# Pairing a minibinder with a strand of an I36 peptidase inhibitor

An exposed β-strand poses two chemical problems: its backbone needs hydrogen-bond partners in the right register, and the mixed polar and nonpolar surface around it needs complementary side chains. The target here, an actinomycete protein of peptidase inhibitor family I36, presented such a strand to an 80-residue minibinder. All structures and binding effects were computed, and none was measured experimentally.

Target sequence: MTSRLRSALLAVGMSVTAALTPAGVAHADRASTAGAIGSCPSGYLCLYTGTDFAGDQFTVTSLVPNGTCVSLVDHGWGDRAHSAVNTHNSGAAMFMNDGCLGGPYQVPANSSLASFGGFTPRSVWVPRAW

Starting binder: MLVERFEGEKDGEKLAIDVYKEKKGDLVEFELKSYEIDKNGKHIRPLGIEWVYIAPLKDEEKGYNMIVEEAKRKIIELSQ

Modelled complex:
Amino acid sequence: MTSRLRSALLAVGMSVTAALTPAGVAHADRASTAGAIGSCPSGYLCLYTGTDFAGDQFTVTSLVPNGTCVSLVDHGWGDRAHSAVNTHNSGAAMFMNDGCLGGPYQVPANSSLASFGGFTPRSVWVPRAW
Amino acid sequence: MLVERFEGEKDGEKLAIDVYKEKKGDLVEFELKSYEIDKNGKHIRPLGIEWVYIAPLKDEEKGYNMIVEEAKRKIIELSQ
């Protein structure tokens, strides 16, 4: 039996989406693709428990000139993040160990990482918000 | 330590945004955590949103004002 009969409601839309706009790519809402409550505001590093910006969200920024290290372990977020959005104009970094040791695994300025390939952070370096 | 709470409601569920402050050397961290609460104000479950601001201790008042303003915005956003 063909799923095309059920897709008839959206069949044209789905093939149009696939053909004209790979929906995920064309609708690449980097900072707003989180499926959970909240989004990644400008000037923040956002971490998500799931890949592809899904799940719980940890949102962090700093007023410290030149940036600062933030312990994820101290906040109950050690080894929980699997995707990230960095809306700072400067690079952020993730680290395998607390205290910003064992890295860096970079999150470039104004970018996102939909998965970490098995890496999970225990601390992050967060630039100053502007 | 808990320094502020903002309460709201959505679809009959009581909600809270709790703001914590902790000094760490010459830095201060402010943490915003969101929860569903019972009628007595106790945490039932976290809502999965957490915000952290870190500031130099000399900028404590600025950091406090910023996270409180965010908490006020967030409780409105979470409520109806």

The binder's fifth strand and the loop before it paired with the target's backbone from Gln57 to Leu63, flanked by other binder strands and a helix. Each mutant was made from, and compared with, the working design, meaning the best binder so far. All mutations were in the binder.

## The paired strand and its neighbours

The first mutant had arginine in place of Glu29, on strand 3, and leucine in place of Glu50, on strand 5. The predicted loss was large. Arg29 still hydrogen-bonded to target His75 and added a salt bridge to Asp74. Leu50 kept the backbone pairing but could not repeat glutamate's hydrogen bond to target Trp77. Losing a polar group there may have mattered, but neither mutation was tested alone.

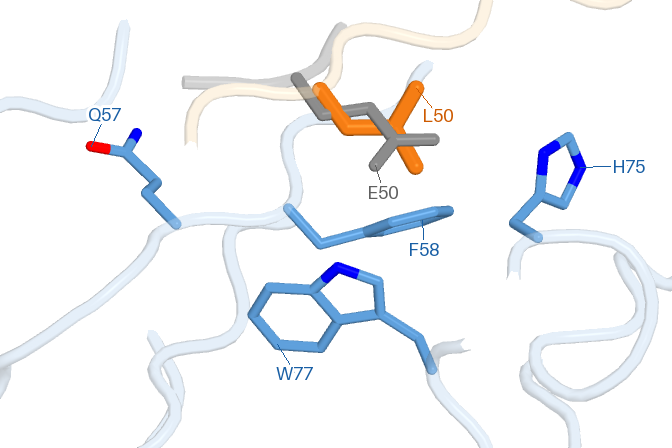
Leucine (orange) in place of Glu50 (gray), with target Gln57, Phe58, His75 and Trp77 in blue. In every panel, a dashed line is a polar contact in that particular model; the description keeps to bonds found in a majority of the models.

Valine in place of Ile49 and methionine in place of Ile54, both on strand 5, left the modelled interaction about the same, and neither was kept. Position 49 still only grazed target Gln57. Methionine preserved the packing against target Thr68 and Val70 and reached Ser62, suggesting that another nonpolar side chain could serve there.

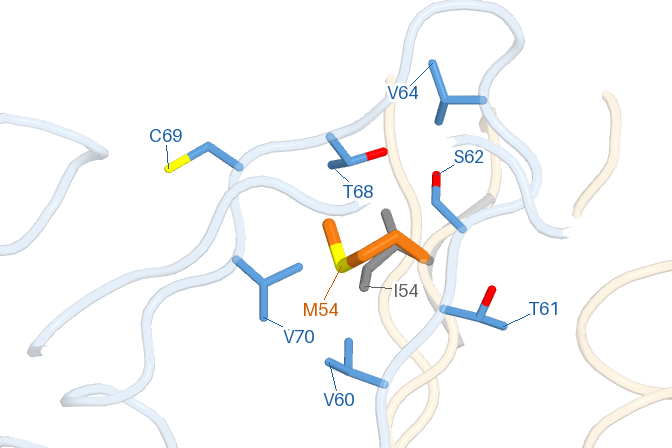
Methionine in place of Ile54, near target Ser62, Thr68 and Val70.

Alanine in place of Leu32, on strand 3, and valine in place of Trp51, on strand 5, gave a predicted gain. Position 32 had no lasting target contact in either form. Tryptophan had covered target Pro41, Tyr44 and Thr59, whereas valine met only Thr59, and the binder's helix now reached target Trp130. A small β-branched residue suits a strand and may have let the surfaces settle together, though the credit could not be divided. Both mutations entered the working design.

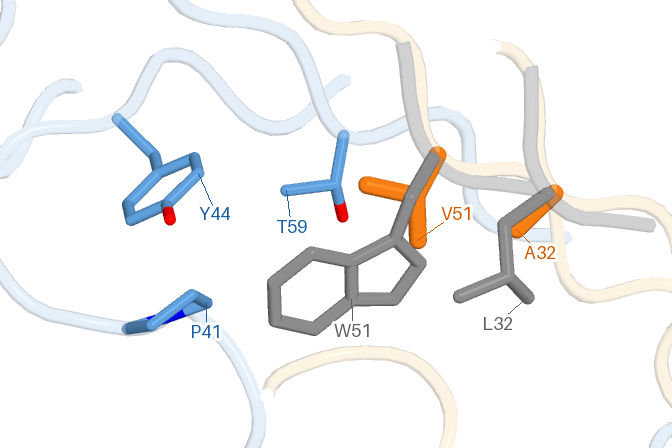
Valine in place of Trp51 and alanine in place of Leu32, with target Pro41, Tyr44 and Thr59.

With leucine in place of Lys24, on strand 2, and tyrosine in place of Leu78, on the helix, the modelled interaction got much weaker. A marginal contact with target Asp74 disappeared, Tyr78 met target Ile37, and the binder shifted. Either the lost charge or the new ring could have displaced it.

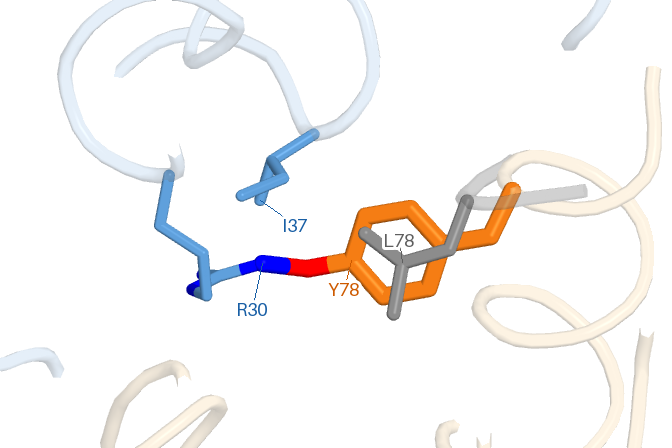
Tyrosine in place of Leu78, near target Arg30 and Ile37, with the old binder laid onto the new pose.

Tyrosine in place of Glu31, on strand 3, together with arginine in place of Lys62, on the helix, made little predicted difference. Tyr31 lay against target His75 without glutamate's hydrogen bond. Arg62 stayed on target Leu63 but left Trp130 and approached the like charge of Arg128. New packing between binder Glu50 and target His75 perhaps compensated. The working design stayed as it was.

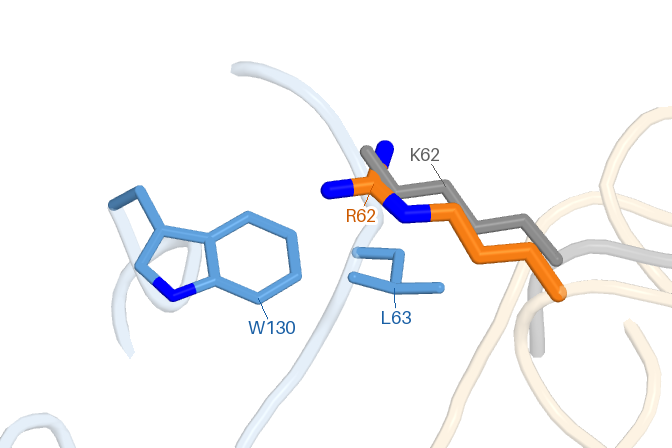
Arginine in place of Lys62, beside target Leu63 and Trp130.

For lysine in place of Glu31 and serine in place of Val52, the predicted effect was strongly negative. The mutant could not be placed reliably on the target, so its contacts were unknown. Val52, midway along the paired strand, had nestled among target Phe58, Val60 and His75. Small, polar serine probably suited that largely nonpolar patch poorly, although the charge reversal beside His75 could also have contributed.

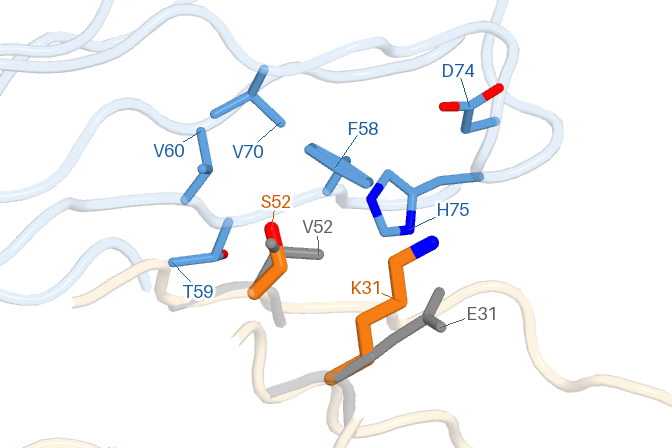
Serine in place of Val52 and lysine in place of Glu31, laid onto the earlier pose near target Phe58, Val60 and His75.

Histidine in place of Lys10, on strand 1, and tyrosine in place of Leu47, in a loop, were neutral in the prediction and were not retained. Position 10 made no steady contact, and Tyr47 merely brushed target Asp56. Packing gained at target Gln57 came with losses at His75, Val70 and Trp130.

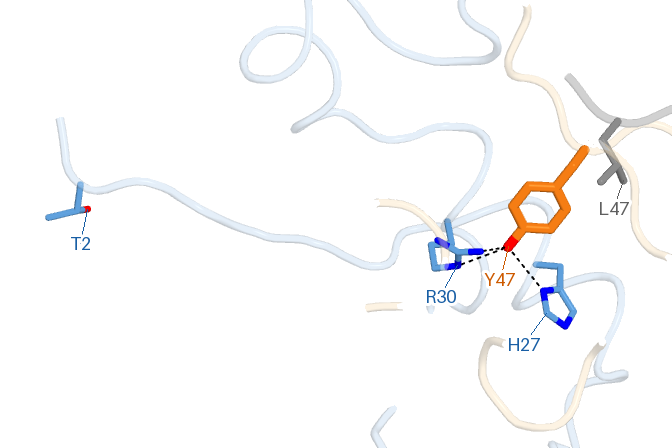
Tyrosine in place of Leu47, with target Thr2, His27 and Arg30.

Threonine in place of Val51 made the modelled interaction stronger. Threonine has nearly valine's shape, with a hydroxyl replacing one methyl group. Where valine had simply rested against target Thr59, threonine hydrogen-bonded to it and also touched Tyr44. The likely benefit was a polar partner for Thr59 without loss of β-branching. Thr51 joined the working design.

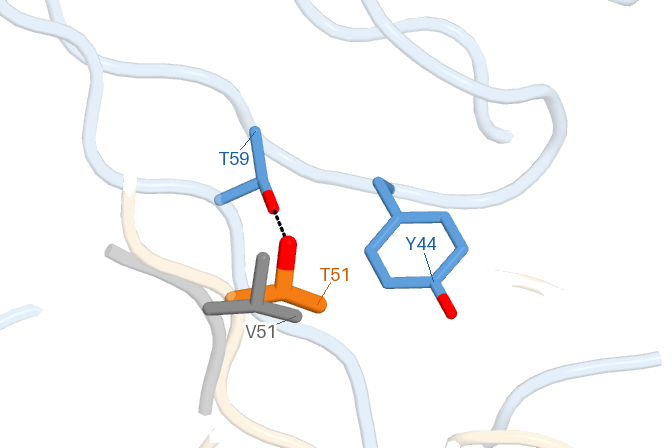
Threonine in place of Val51, beside target Tyr44 and Thr59.

Alanine in place of Gly48, in the loop, and phenylalanine in place of Tyr53, on strand 5, brought a predicted loss. Ala48 kept the backbone bond to target Gln57 and added contact with Asp56. Phe53 remained on target Thr61 and Leu63, but both it and binder Thr51 lost contact with target Tyr44. That separation, or the loss of glycine's backbone freedom, might explain the result.

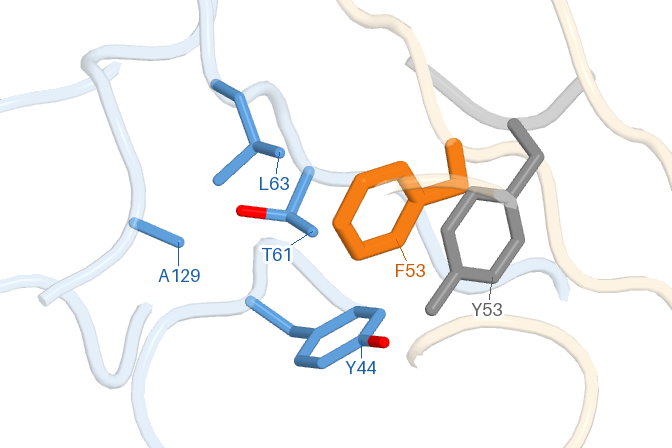
Phenylalanine in place of Tyr53, among target Tyr44, Thr61, Leu63 and Ala129.

## The helix and the strand beside it

Proline in place of Arg73, within the helix, had a strongly negative predicted effect. Neither residue contacted the target steadily, yet the binder moved and its Glu70 left target Pro41. Proline lacks the amide hydrogen needed for helical hydrogen bonding, so a distorted helix was a plausible cause.

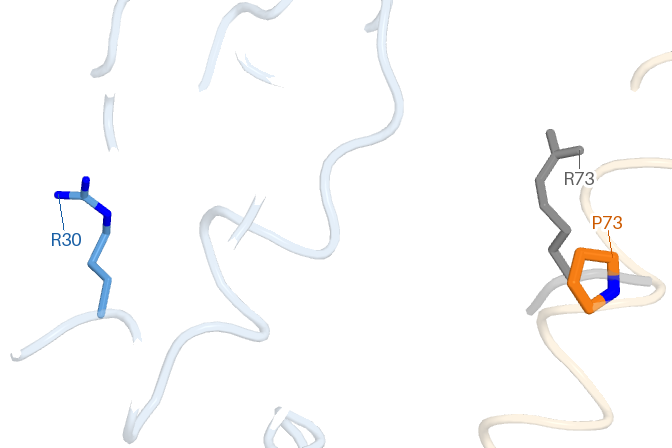
Proline in place of Arg73, with target Arg30.

With aspartate in place of Glu70, also on the helix, the modelled interaction got weaker. Glutamate had lain against target Pro41, while aspartate only skimmed Tyr44, and the paired strand lost some packing too. Because the charge was unchanged, the shorter reach of the side chain was probably responsible.

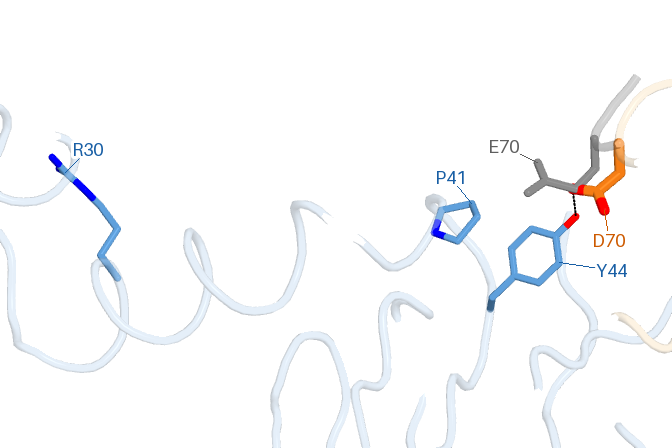
Aspartate in place of Glu70, near target Arg30, Pro41 and Tyr44.

Histidine in place of Ile54 produced a predicted loss. It preserved the backbone bonds to target Thr61 and Leu63 and the packing against Thr68 and Val70, but no longer touched Ser62. Since the earlier methionine mutant had been tolerated, this surface seemed to suit an aliphatic side chain better than a flat, polar ring.

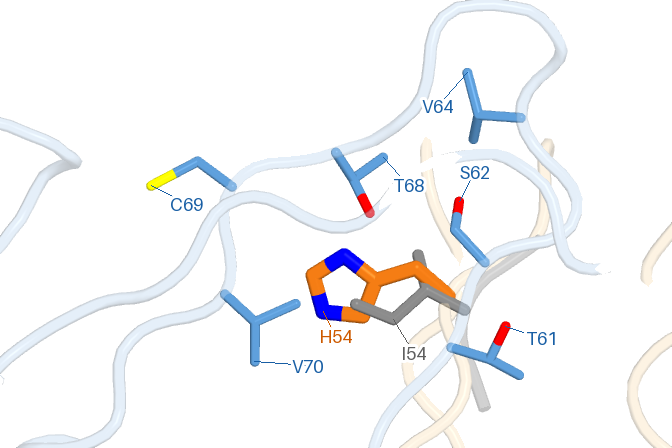
Histidine in place of Ile54, near target Ser62, Thr68 and Val70.

The next mutant combined arginine in place of Lys62 with tyrosine in place of Glu70, and the predicted effect was negative. Arg62 again sat near the positive charge of target Arg128. Tyr70 gave up target Pro41 without finding another partner, and the binder shifted. Arg62 had already appeared in a neutral mutant, so tyrosine was the likelier cause, though it was not isolated.

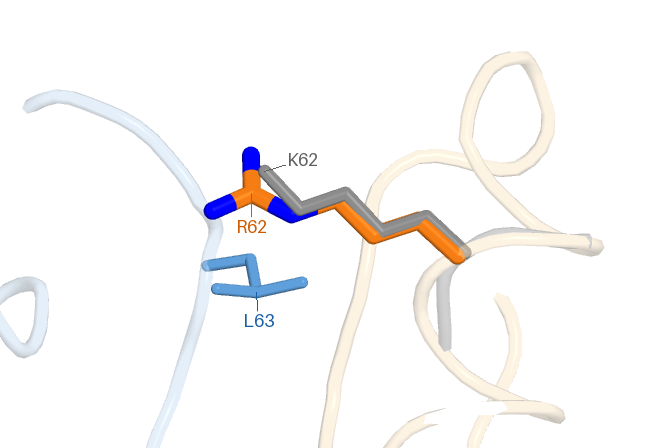
Arginine in place of Lys62, beside target Leu63, with the old binder laid onto the new pose.

Serine in place of Thr51 and histidine in place of Val52 weakened the modelled interaction. Ser51 kept the hydrogen bond to target Thr59 but lost Tyr44. His52 met the same target residues as valine, Phe58, Val60 and His75, with the binder repositioned. Both mutations removed β-branching, and the larger ring may have fitted awkwardly despite having the same neighbours.

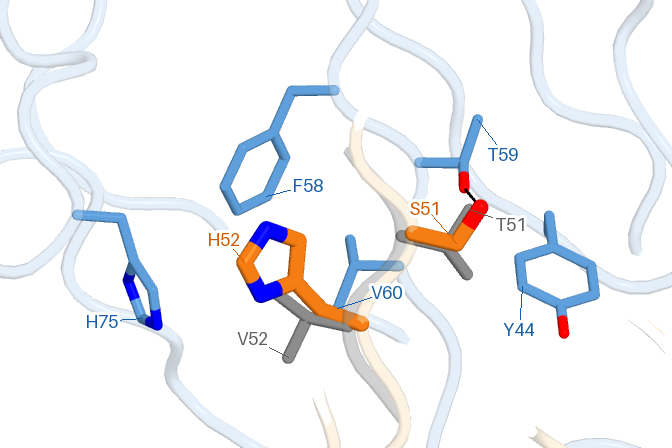
Histidine in place of Val52 and serine in place of Thr51, with target Tyr44, Phe58, Thr59, Val60 and His75.

Threonine in place of Lys74, on the helix, caused a large predicted loss. Lysine had hydrogen-bonded to the backbone of target Ser39, whereas threonine made no lasting contact, and the binder changed position. The long lysine probably tethered this part of the helix, and threonine's low helix propensity may have added to the cost.

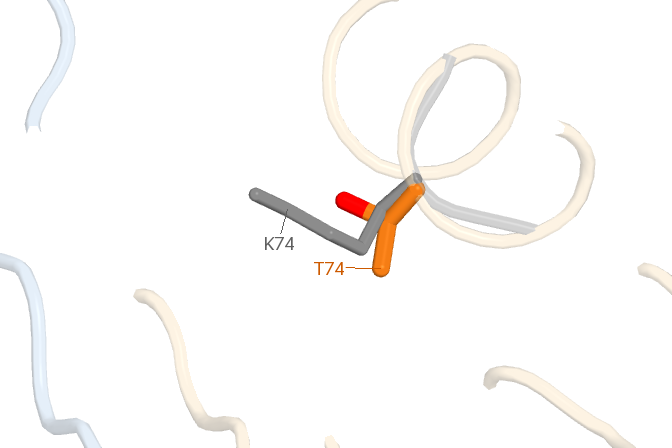
Threonine in place of Lys74, with no target residue near enough to be drawn.

With threonine in place of Glu70 and asparagine in place of Arg73, the modelled interaction became far weaker. Thr70 lost target Pro41 and scarcely reached Tyr44, position 73 still had no steady partner, and the binder moved. Both new residues are poor helix formers, so lost packing and a less stable helix could have acted together.

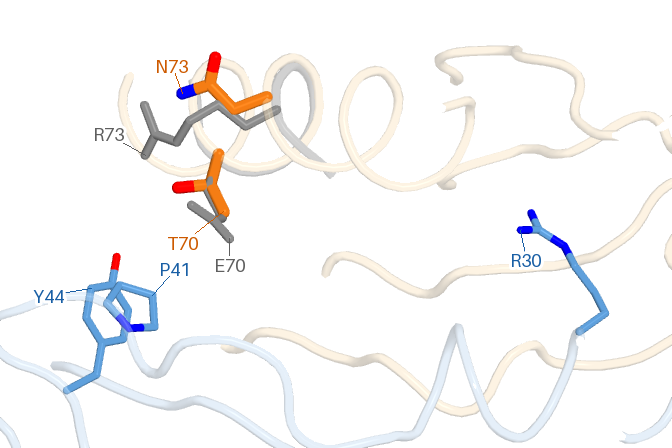
Threonine in place of Glu70 and asparagine in place of Arg73, with target Arg30, Pro41 and Tyr44.

## The faces and rim of the sheet

Lysine in place of Glu50 and isoleucine in place of Tyr53, on opposite faces of strand 5, had a positive predicted effect. Lys50 retained the strand pairing and the contact with target Phe58, and it hydrogen-bonded to the backbone of His75. Ile53 held target Tyr44 and Thr61 while releasing Leu63. Lysine's reach, isoleucine's preference for strands, or both may have helped. The pair was carried into the working design.

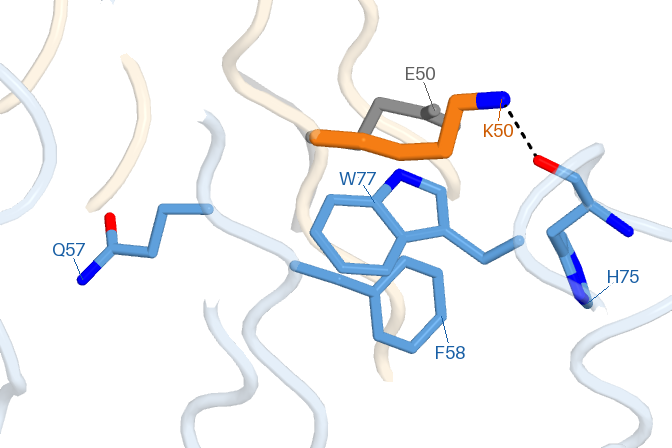
Lysine in place of Glu50, with target Gln57, Phe58, His75 and Trp77.

Alanine in place of Glu13, on strand 2, and valine in place of Arg45, on strand 4, left predicted binding essentially unchanged and were not adopted. Glu13 had grazed target His27, and Arg45 had both packed against it and hydrogen-bonded to it. Neither replacement kept a contact, suggesting that this peripheral site contributed little.

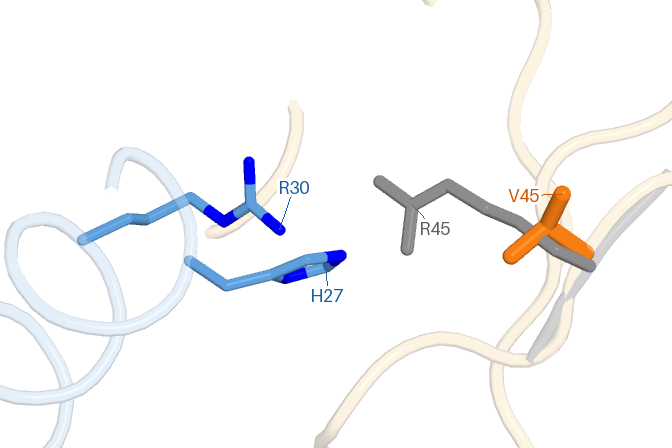
Valine in place of Arg45, with target His27 and Arg30.

## The whole interface

The best design overall carried Ala32, Lys50, Thr51 and Ile53. Its modelled interaction was far stronger than that of the starting binder, and its interface was predicted with confidence.

Final binder: MLVERFEGEKDGEKLAIDVYKEKKGDLVEFEAKSYEIDKNGKHIRPLGIKTVIIAPLKDEEKGYNMIVEEAKRKIIELSQ

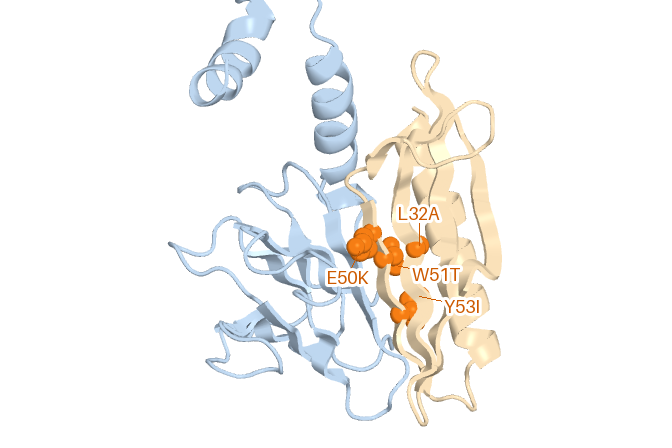
The final complex, with the target pale blue, the binder pale orange and the side chains that differ from the start as orange spheres.

The predictions favored backbone pairing from binder positions 48, 50, 52 and 54 to target Gln57, Thr59, Thr61 and Leu63. On one face of that strand, they favored compact, nonpolar valine at 52 against target Phe58 and Val60, and isoleucine or methionine at 54 near Thr68. On the other, they favored threonine at 51, hydrogen-bonded to target Thr59. Lysine at 50, reaching the backbone of target His75, and isoleucine at 53, against target Tyr44, were supported only as a pair.

On the helix, the predictions favored the long side chains of Glu70, against target Pro41, and Lys74, bonded to the backbone of target Ser39. Binder Ala55, Pro56, Lys62 and Met66 completed the interface around target Leu63. The changes to avoid, on this computed evidence, were shorter side chains at 70 or 74, proline within the helix, histidine at 54 and, judging only from double mutants, polar residues at 52.